# An antibody Fv against a DUF5062 family protein

The starting design was an antibody Fv whose loops lay across helices and neighboring loops of a DUF5062 family protein from Aliagarivorans.

Target sequence: MKTYKHEAQMLKKALQVGELYAQQRGFAKFPAGTSEKDKVAAIYMLLAEDKQLTPLPKDKQTGPEMRHKLVLWLAKQLPEDHYLLET

Starting design: VH: EVQLVESGGGLVQPGGSLRLSCEASEITLSDYFMNWVRQAPGKGLEWVSIILTDGSTYYADSVKGRFTISRDNSKNTMYLQMNSLRAEDTAVYYCARSTDTRSDLFWGQGTLVTVSS VL: QSVLTQPPSVSAAPGQKVTISCSGSSSIIAYLLVSWYQQLPGTAPKLLIYDNDERASGIPDRFSGSKSGTSATLGITGLQTGDEADYYCGTFDFFLIRWVFGGGTKLTVL

All structures and binding effects here were computed, and none was tested experimentally. H: and L: mark the binder's heavy and light chains, each numbered sequentially; residues without a prefix belong to the target.

The light chain supplied most of the packing. In CDR-L1, L:A30 met target Q24, L:Y31 met Y21, and L:L33 lay against Q16 and L20. In CDR-L3, L:F94 touched K13 and L74 and made a backbone hydrogen bond with H82, L:F95 covered Q77 and L78, and L:I97 rested on H82 and Y83. L:D53 in CDR-L2 formed a salt bridge with K29.

In CDR-H2, H:L52 leaned on target Y83, and H:D54 sat near the similarly charged E86. In CDR-H3, H:D100 and H:T101 made backbone hydrogen bonds with K13 and Q16, respectively.

## Round 1: L:Y31W/L:F94V

Taken together, L:Y31W/L:F94V appeared to disfavor predicted binding. The pair enlarged the ring beside target Y21 and removed the ring against K13 and L74. The variant could not be placed reliably, so its contacts were unknown, and the starting design was kept.

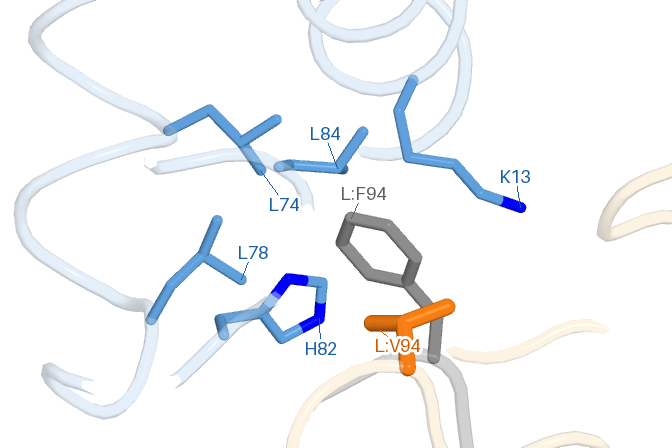
L:F94V, overlaid on the earlier pose near target K13, L74 and H82, with the old side chain gray, the new one orange and target residues blue. The close-ups each come from a single predicted structure, whose polar contacts are dashed; the text goes by what most predictions agree on, which may be fewer bonds.

## Round 2: H:T101I/L:F94V

With H:T101I/L:F94V, the binder was predicted to grip the target worse. A nonpolar side chain replaced the threonine by target Q16, and no dependable arrangement emerged. Both rejected pairs shared L:F94V, hinting that the phenyl ring mattered, although neither isolated it.

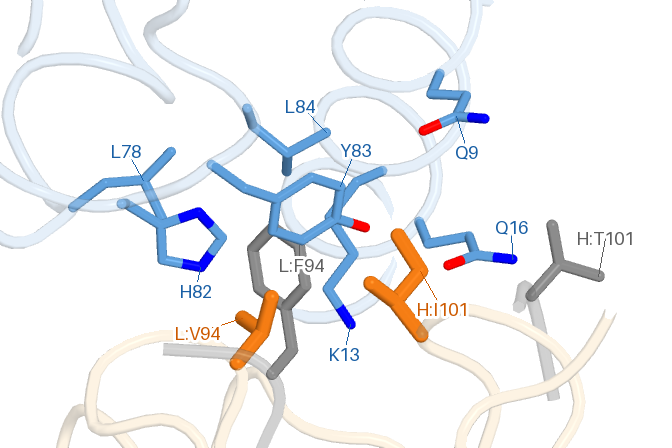
L:F94V and H:T101I with target K13, Q16, L78 and H82.

## Round 3: L:Y31I/L:L33T

Once L:Y31I/L:L33T was introduced, the binder was expected to bind more loosely. Smaller, beta-branched residues replaced those covering target Q16, L20 and Y21. They may have fitted this helix poorly, but the model was too uncertain to tell. The starting design remained the best design so far.

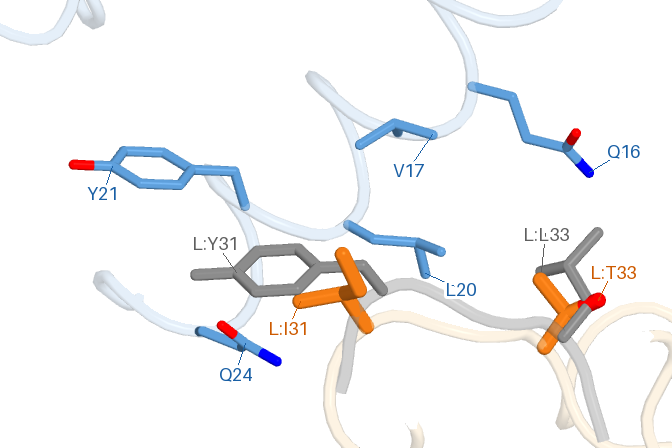
L:Y31I and L:L33T with target Q16, L20 and Y21.

## Round 4: L:I97V

L:I97V made predicted binding stronger and was carried forward. Valine, one carbon smaller, touched target H82 and Y83 just as isoleucine had. It may have fitted more comfortably against these rings, but the contacts alone did not explain the gain.

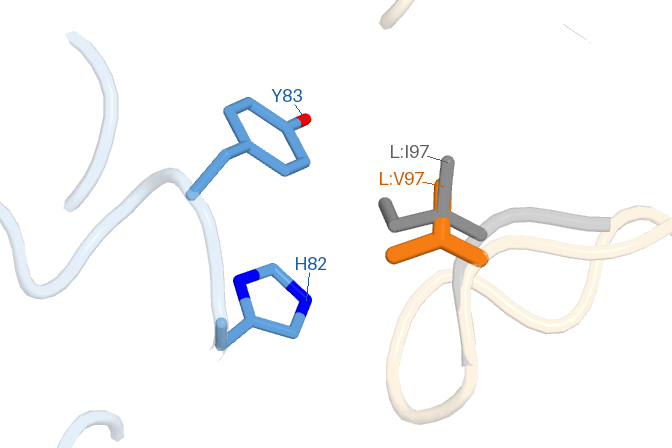
L:I97V with target H82 and Y83.

## Round 5: H:D54S

Taken on its own, H:D54S appeared to disfavor binding in the model. Serine removed a negative charge near target E86 and made no lasting contact itself. Relieving repulsion would ordinarily help, so the loss went unexplained. Aspartate stayed.

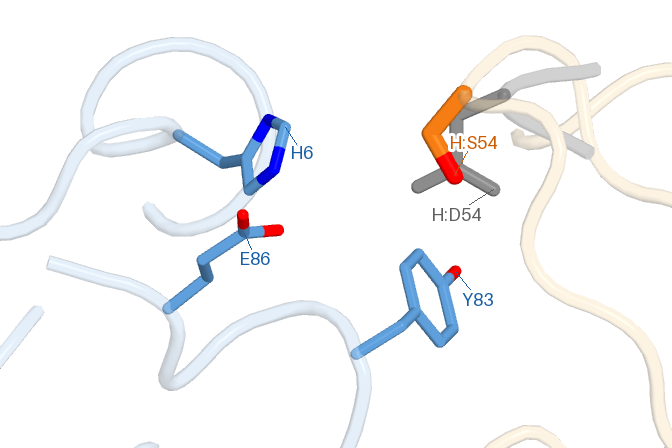
H:D54S with target H6, Y83 and E86.

## Round 6: L:F95I

With L:F95I, the binder's predicted grip was far worse. Phenylalanine had spanned target V17, Q77 and L78, whereas the isoleucine variant found no convincing placement and was dropped. Hydrophobicity alone was apparently not enough here.

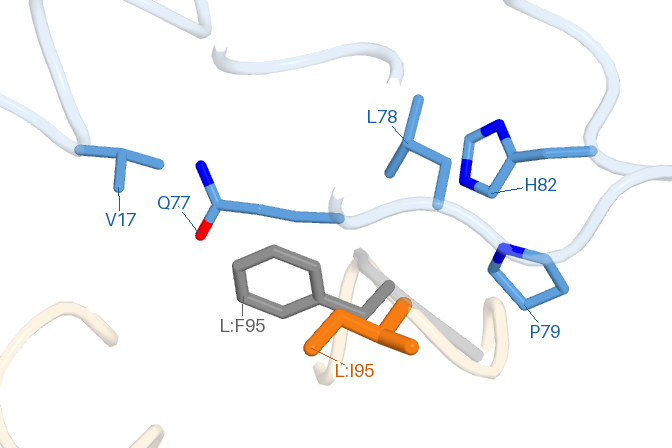
L:F95I, overlaid on the earlier pose near target V17, Q77 and L78.

## Round 7: H:S56R/H:R102S/L:Y31L

Once H:S56R/H:R102S/L:Y31L was introduced, the binder was predicted to bind more tightly. In CDR-H2, H:S56 had only grazed target Y83; the longer, positive arginine lay against that ring and formed a salt bridge with E86. L:L31 kept the contact with Y21 and added the nonpolar L20. Neither residue at H:102 engaged the target steadily.

Charge pairing and hydrophobic packing were both plausible contributors, but their shares could not be separated. All three mutations were carried forward.

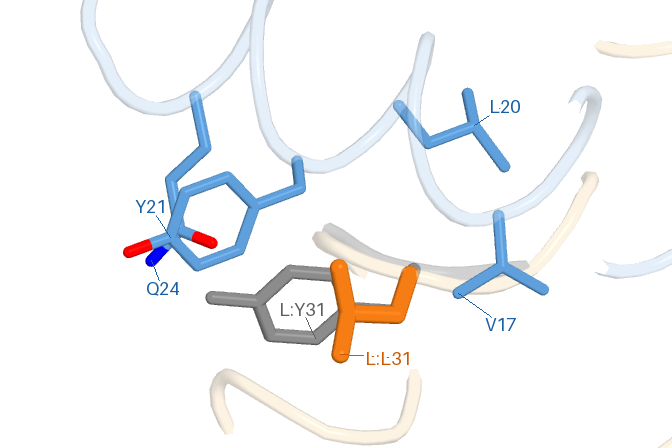
L:Y31L with target V17, L20, Y21 and Q24.

## Round 8: H:D54P/L:F95V

H:D54P/L:F95V made computed binding stronger, and both mutations were kept. Proline removed the negative charge near target E86 without making a stable contact. L:V95 gave up V17 and Q77, retained L78, and gained P79 and a backbone hydrogen bond with H82.

Serine and isoleucine at these respective positions had each fared poorly, so neither charge removal nor ring removal was a sufficient explanation. Proline may have stiffened its loop, or the compact valine may have let the backbone approach H82.

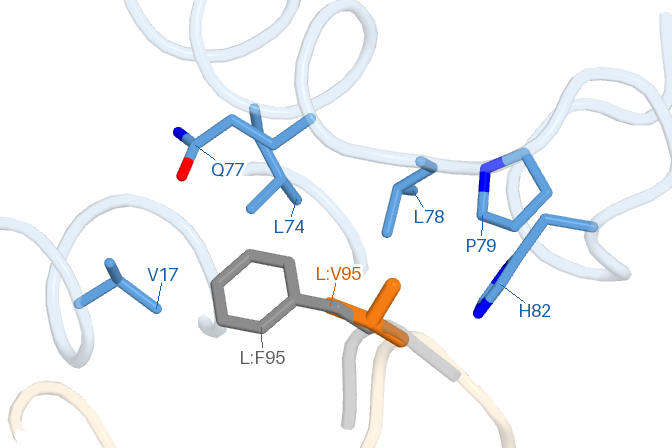
L:F95V with target V17, Q77, L78, P79 and H82.

## Round 9: L:D53H

By itself, L:D53H appeared to disfavor predicted binding and was discarded. The salt bridge with target K29 became a hydrogen bond. Histidine is mostly neutral, so the result suggested that this lysine preferred a negative partner.

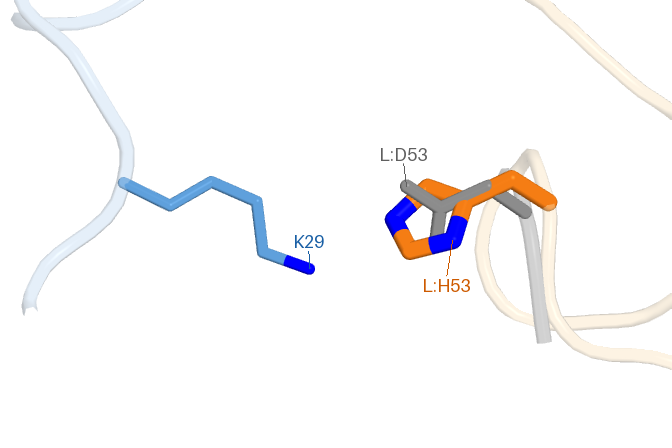
L:D53H with target K29.

## Round 10: H:T101D/L:V97T

With H:T101D/L:V97T, the modeled binder gripped the target worse. H:D101 kept the backbone bond with target Q16 and added packing and a salt bridge with K12. However, L:T97 held only Y83, losing H82, and the backbone bond between L:V95 and H82 disappeared. Replacing a valine methyl with a hydroxyl may have cost more than the new charge pair returned. Neither mutation was kept.

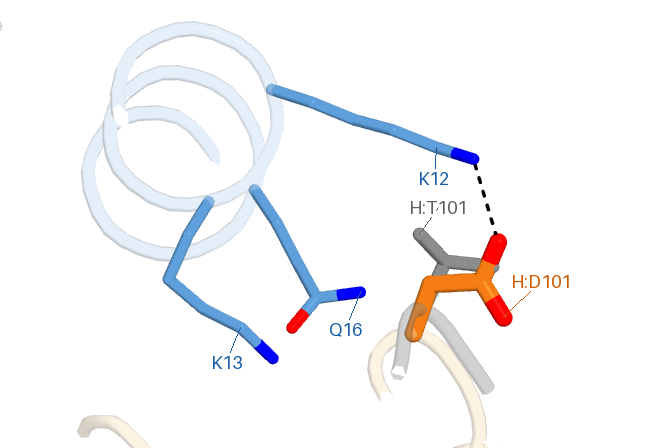
H:T101D with target K12, K13 and Q16.

## Round 11: L:D53W/L:V95Y/L:V97K

Once L:D53W/L:V95Y/L:V97K was introduced, the binder was expected to bind far more loosely. The mutations removed the acidic partner of target K29 and replaced the small valines near H82 with bulky or charged residues. With no trustworthy complex, the cause could not be narrowed down, and all were rejected.

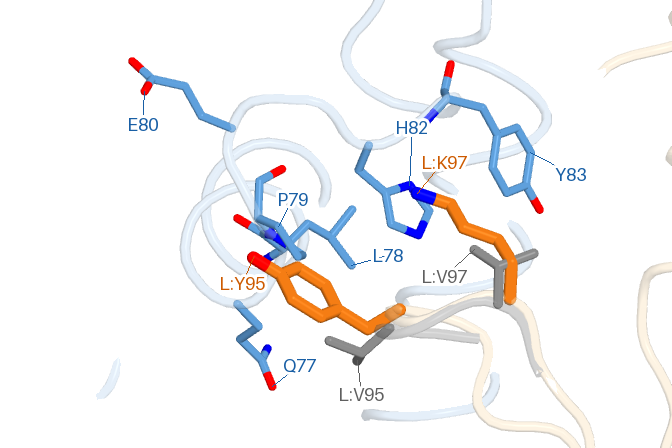
L:V95Y and L:V97K, overlaid on the earlier pose near target L78, P79, H82 and Y83.

## Round 12: H:R56K/L:F94L

H:R56K/L:F94L made predicted binding weaker and was set aside. Lysine preserved a hydrogen bond that arginine had by then made to the target D81 backbone, but lost Y83 and E86. L:L94 retained K13, L78 and the H82 backbone bond, but lost V17 and L74. CDR-L1 also lost packing on Q16 and L20. The flat guanidinium and phenyl groups seemed to cover surface that their replacements could not.

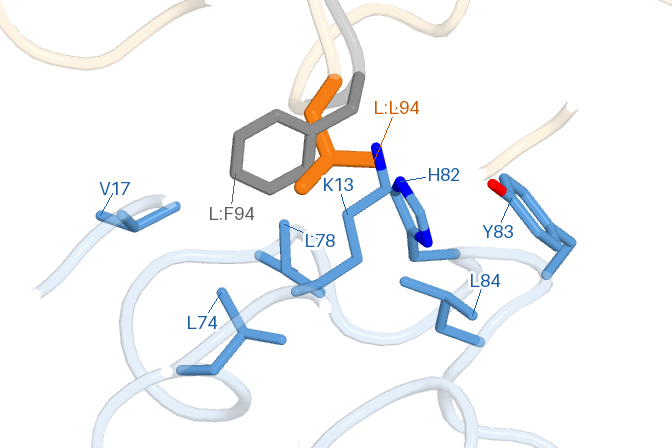
L:F94L with target K13, V17, L74, L78 and H82.

## Round 13: H:F33Y/L:I28K

Taken together, H:F33Y/L:I28K appeared to favor binding in the model and became the best design so far. In CDR-H1, H:F33 had merely brushed target Y83; tyrosine, with its added hydroxyl, hydrogen-bonded to Q9 and Y83. Position L:28 had no persistent contact before or after. Elsewhere, L:E54 gained a salt bridge with K29, and H:R56 lost its bond to D81. The tyrosine offered the most direct explanation, though it was not tested alone.

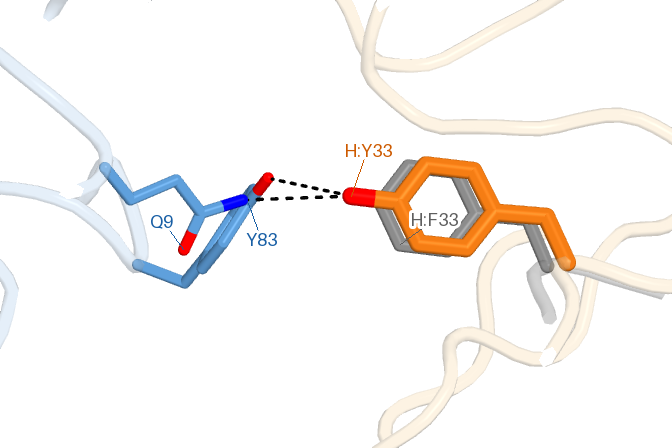
H:F33Y with target Q9 and Y83.

## Round 14: H:L52Q/H:D100I

With H:L52Q/H:D100I, the predicted grip was much worse, and the pair was dropped. H:Q52 still rested on target Y83. H:I100 still touched Q9, but lost aspartate's hydrogen bond to it and the backbone bond with K13. L:L33 also lost Q16, while L:A30 regained Q24. The missing polar bonds were a likely cause, since isoleucine's side chain cannot hydrogen-bond.

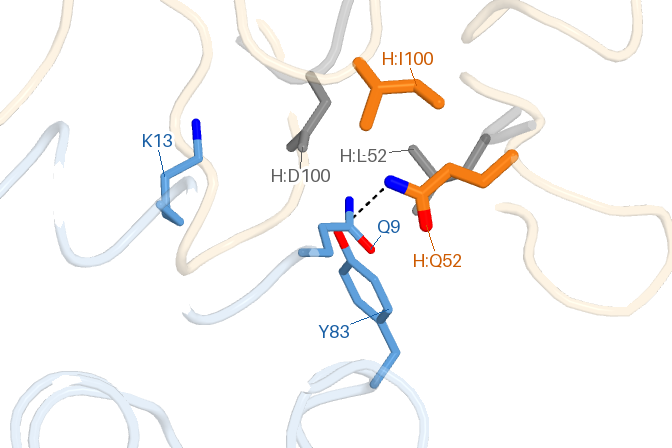
H:D100I and H:L52Q with target Q9, K13 and Y83.

## Round 15: H:L52I/L:V97S

Once H:L52I/L:V97S was introduced, the modeled binder bound much more loosely, so neither mutation was kept. H:I52 maintained contact with target Y83, but L:S97 scarcely reached H82 or Y83, and L:V95 lost its backbone bond with H82. The same bond had vanished in round 10, suggesting that nonpolar packing at L:97 supported the neighboring backbone.

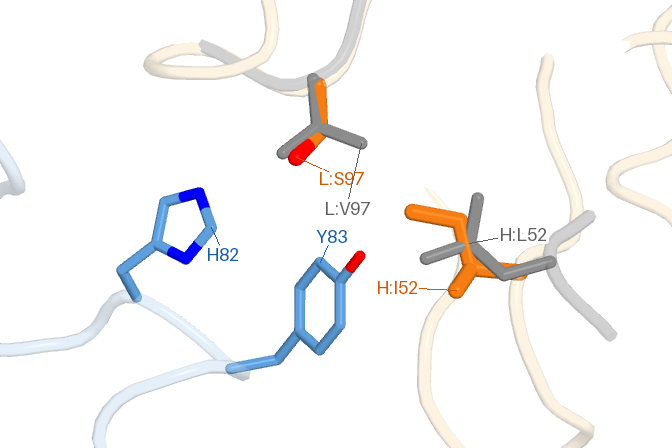
L:V97S and H:L52I with target H82 and Y83.

## Round 16: L:L33Y

L:L33Y made computed binding weaker, and leucine stayed. Both residues lay against target Q16 and L20, so the larger ring gained no new partner. The contacts gave no clear reason for the decline.

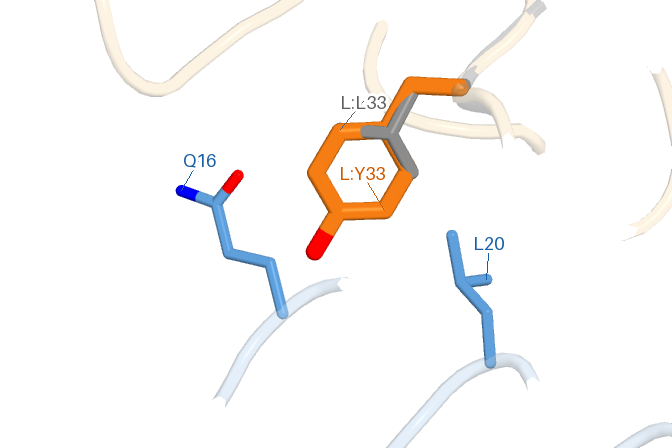
L:L33Y with target Q16 and L20.

## Round 17: L:L31F

Taken on its own, L:L31F appeared neutral for predicted binding. Phenylalanine kept target L20 and Y21 but exchanged V17 for Q24, which also gained packing from L:A30 and a backbone hydrogen bond with L:G69. These changes may have offset one another, and leucine was retained.

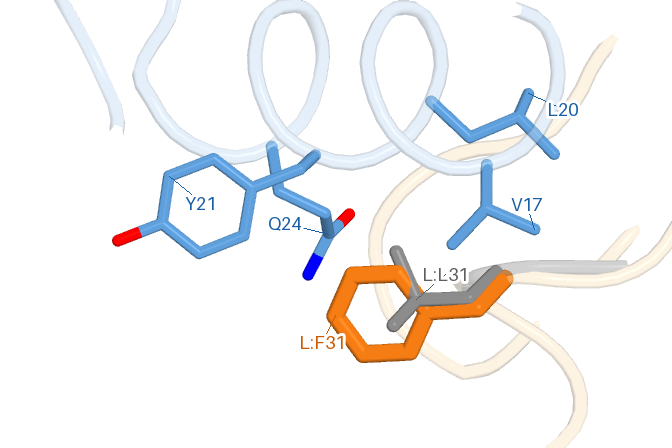
L:L31F with target V17, L20, Y21 and Q24.

## The final design and what the target wants

The best design overall came from round 13 and was predicted to bind far better than the start, with a confidently modeled interface. It carried H:F33Y/H:D54P/H:S56R/H:R102S and L:I28K/L:Y31L/L:F95V/L:I97V.

Final design: VH: EVQLVESGGGLVQPGGSLRLSCEASEITLSDYYMNWVRQAPGKGLEWVSIILTPGRTYYADSVKGRFTISRDNSKNTMYLQMNSLRAEDTAVYYCARSTDTSSDLFWGQGTLVTVSS VL: QSVLTQPPSVSAAPGQKVTISCSGSSSKIALLLVSWYQQLPGTAPKLLIYDNDERASGIPDRFSGSKSGTSATLGITGLQTGDEADYYCGTFDFVLVRWVFGGGTKLTVL

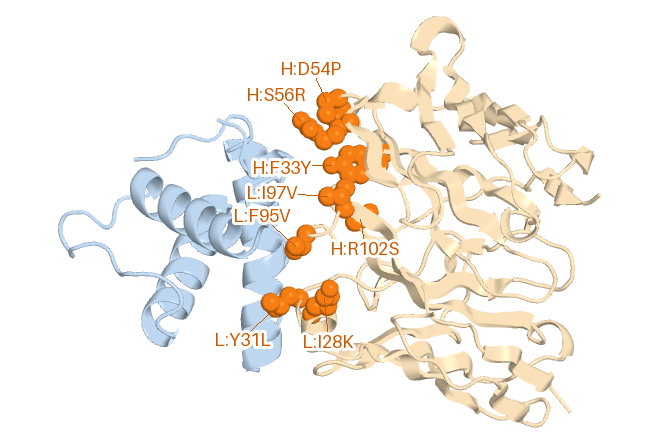
The whole final complex, with the target pale blue, the binder pale orange and side chains that differ from the start as orange spheres.

The predictions favored closely fitted nonpolar side chains on the light chain: phenylalanine at L:94 against target K13, V17, L74 and L78, and valines at L:95 and L:97 along L78, H82 and Y83, with the backbone bonds to H82 intact. On the helix bearing Q16, L20 and Y21, leucine suited L:33, while L:31 accepted leucine or phenylalanine.

Around this patch, they favored polar partners: tyrosine at H:33 and aspartate at H:100 for target Q9, arginine at H:56 for E86, and acidic residues at L:53 and L:54 for K29. H:L52 and H:R56 also covered Y83, and CDR-H3 held K13 and Q16 through backbone bonds. Several of these preferences rested on mutations made together.

The models argued against variants with a smaller residue at L:94, a polar one at L:97, isoleucine at L:95, tyrosine at L:33 or serine at H:54, and against those lacking the aspartate at L:53 or H:100. A new salt bridge did not make a variant better when the contacts around target H82 were lost alongside it.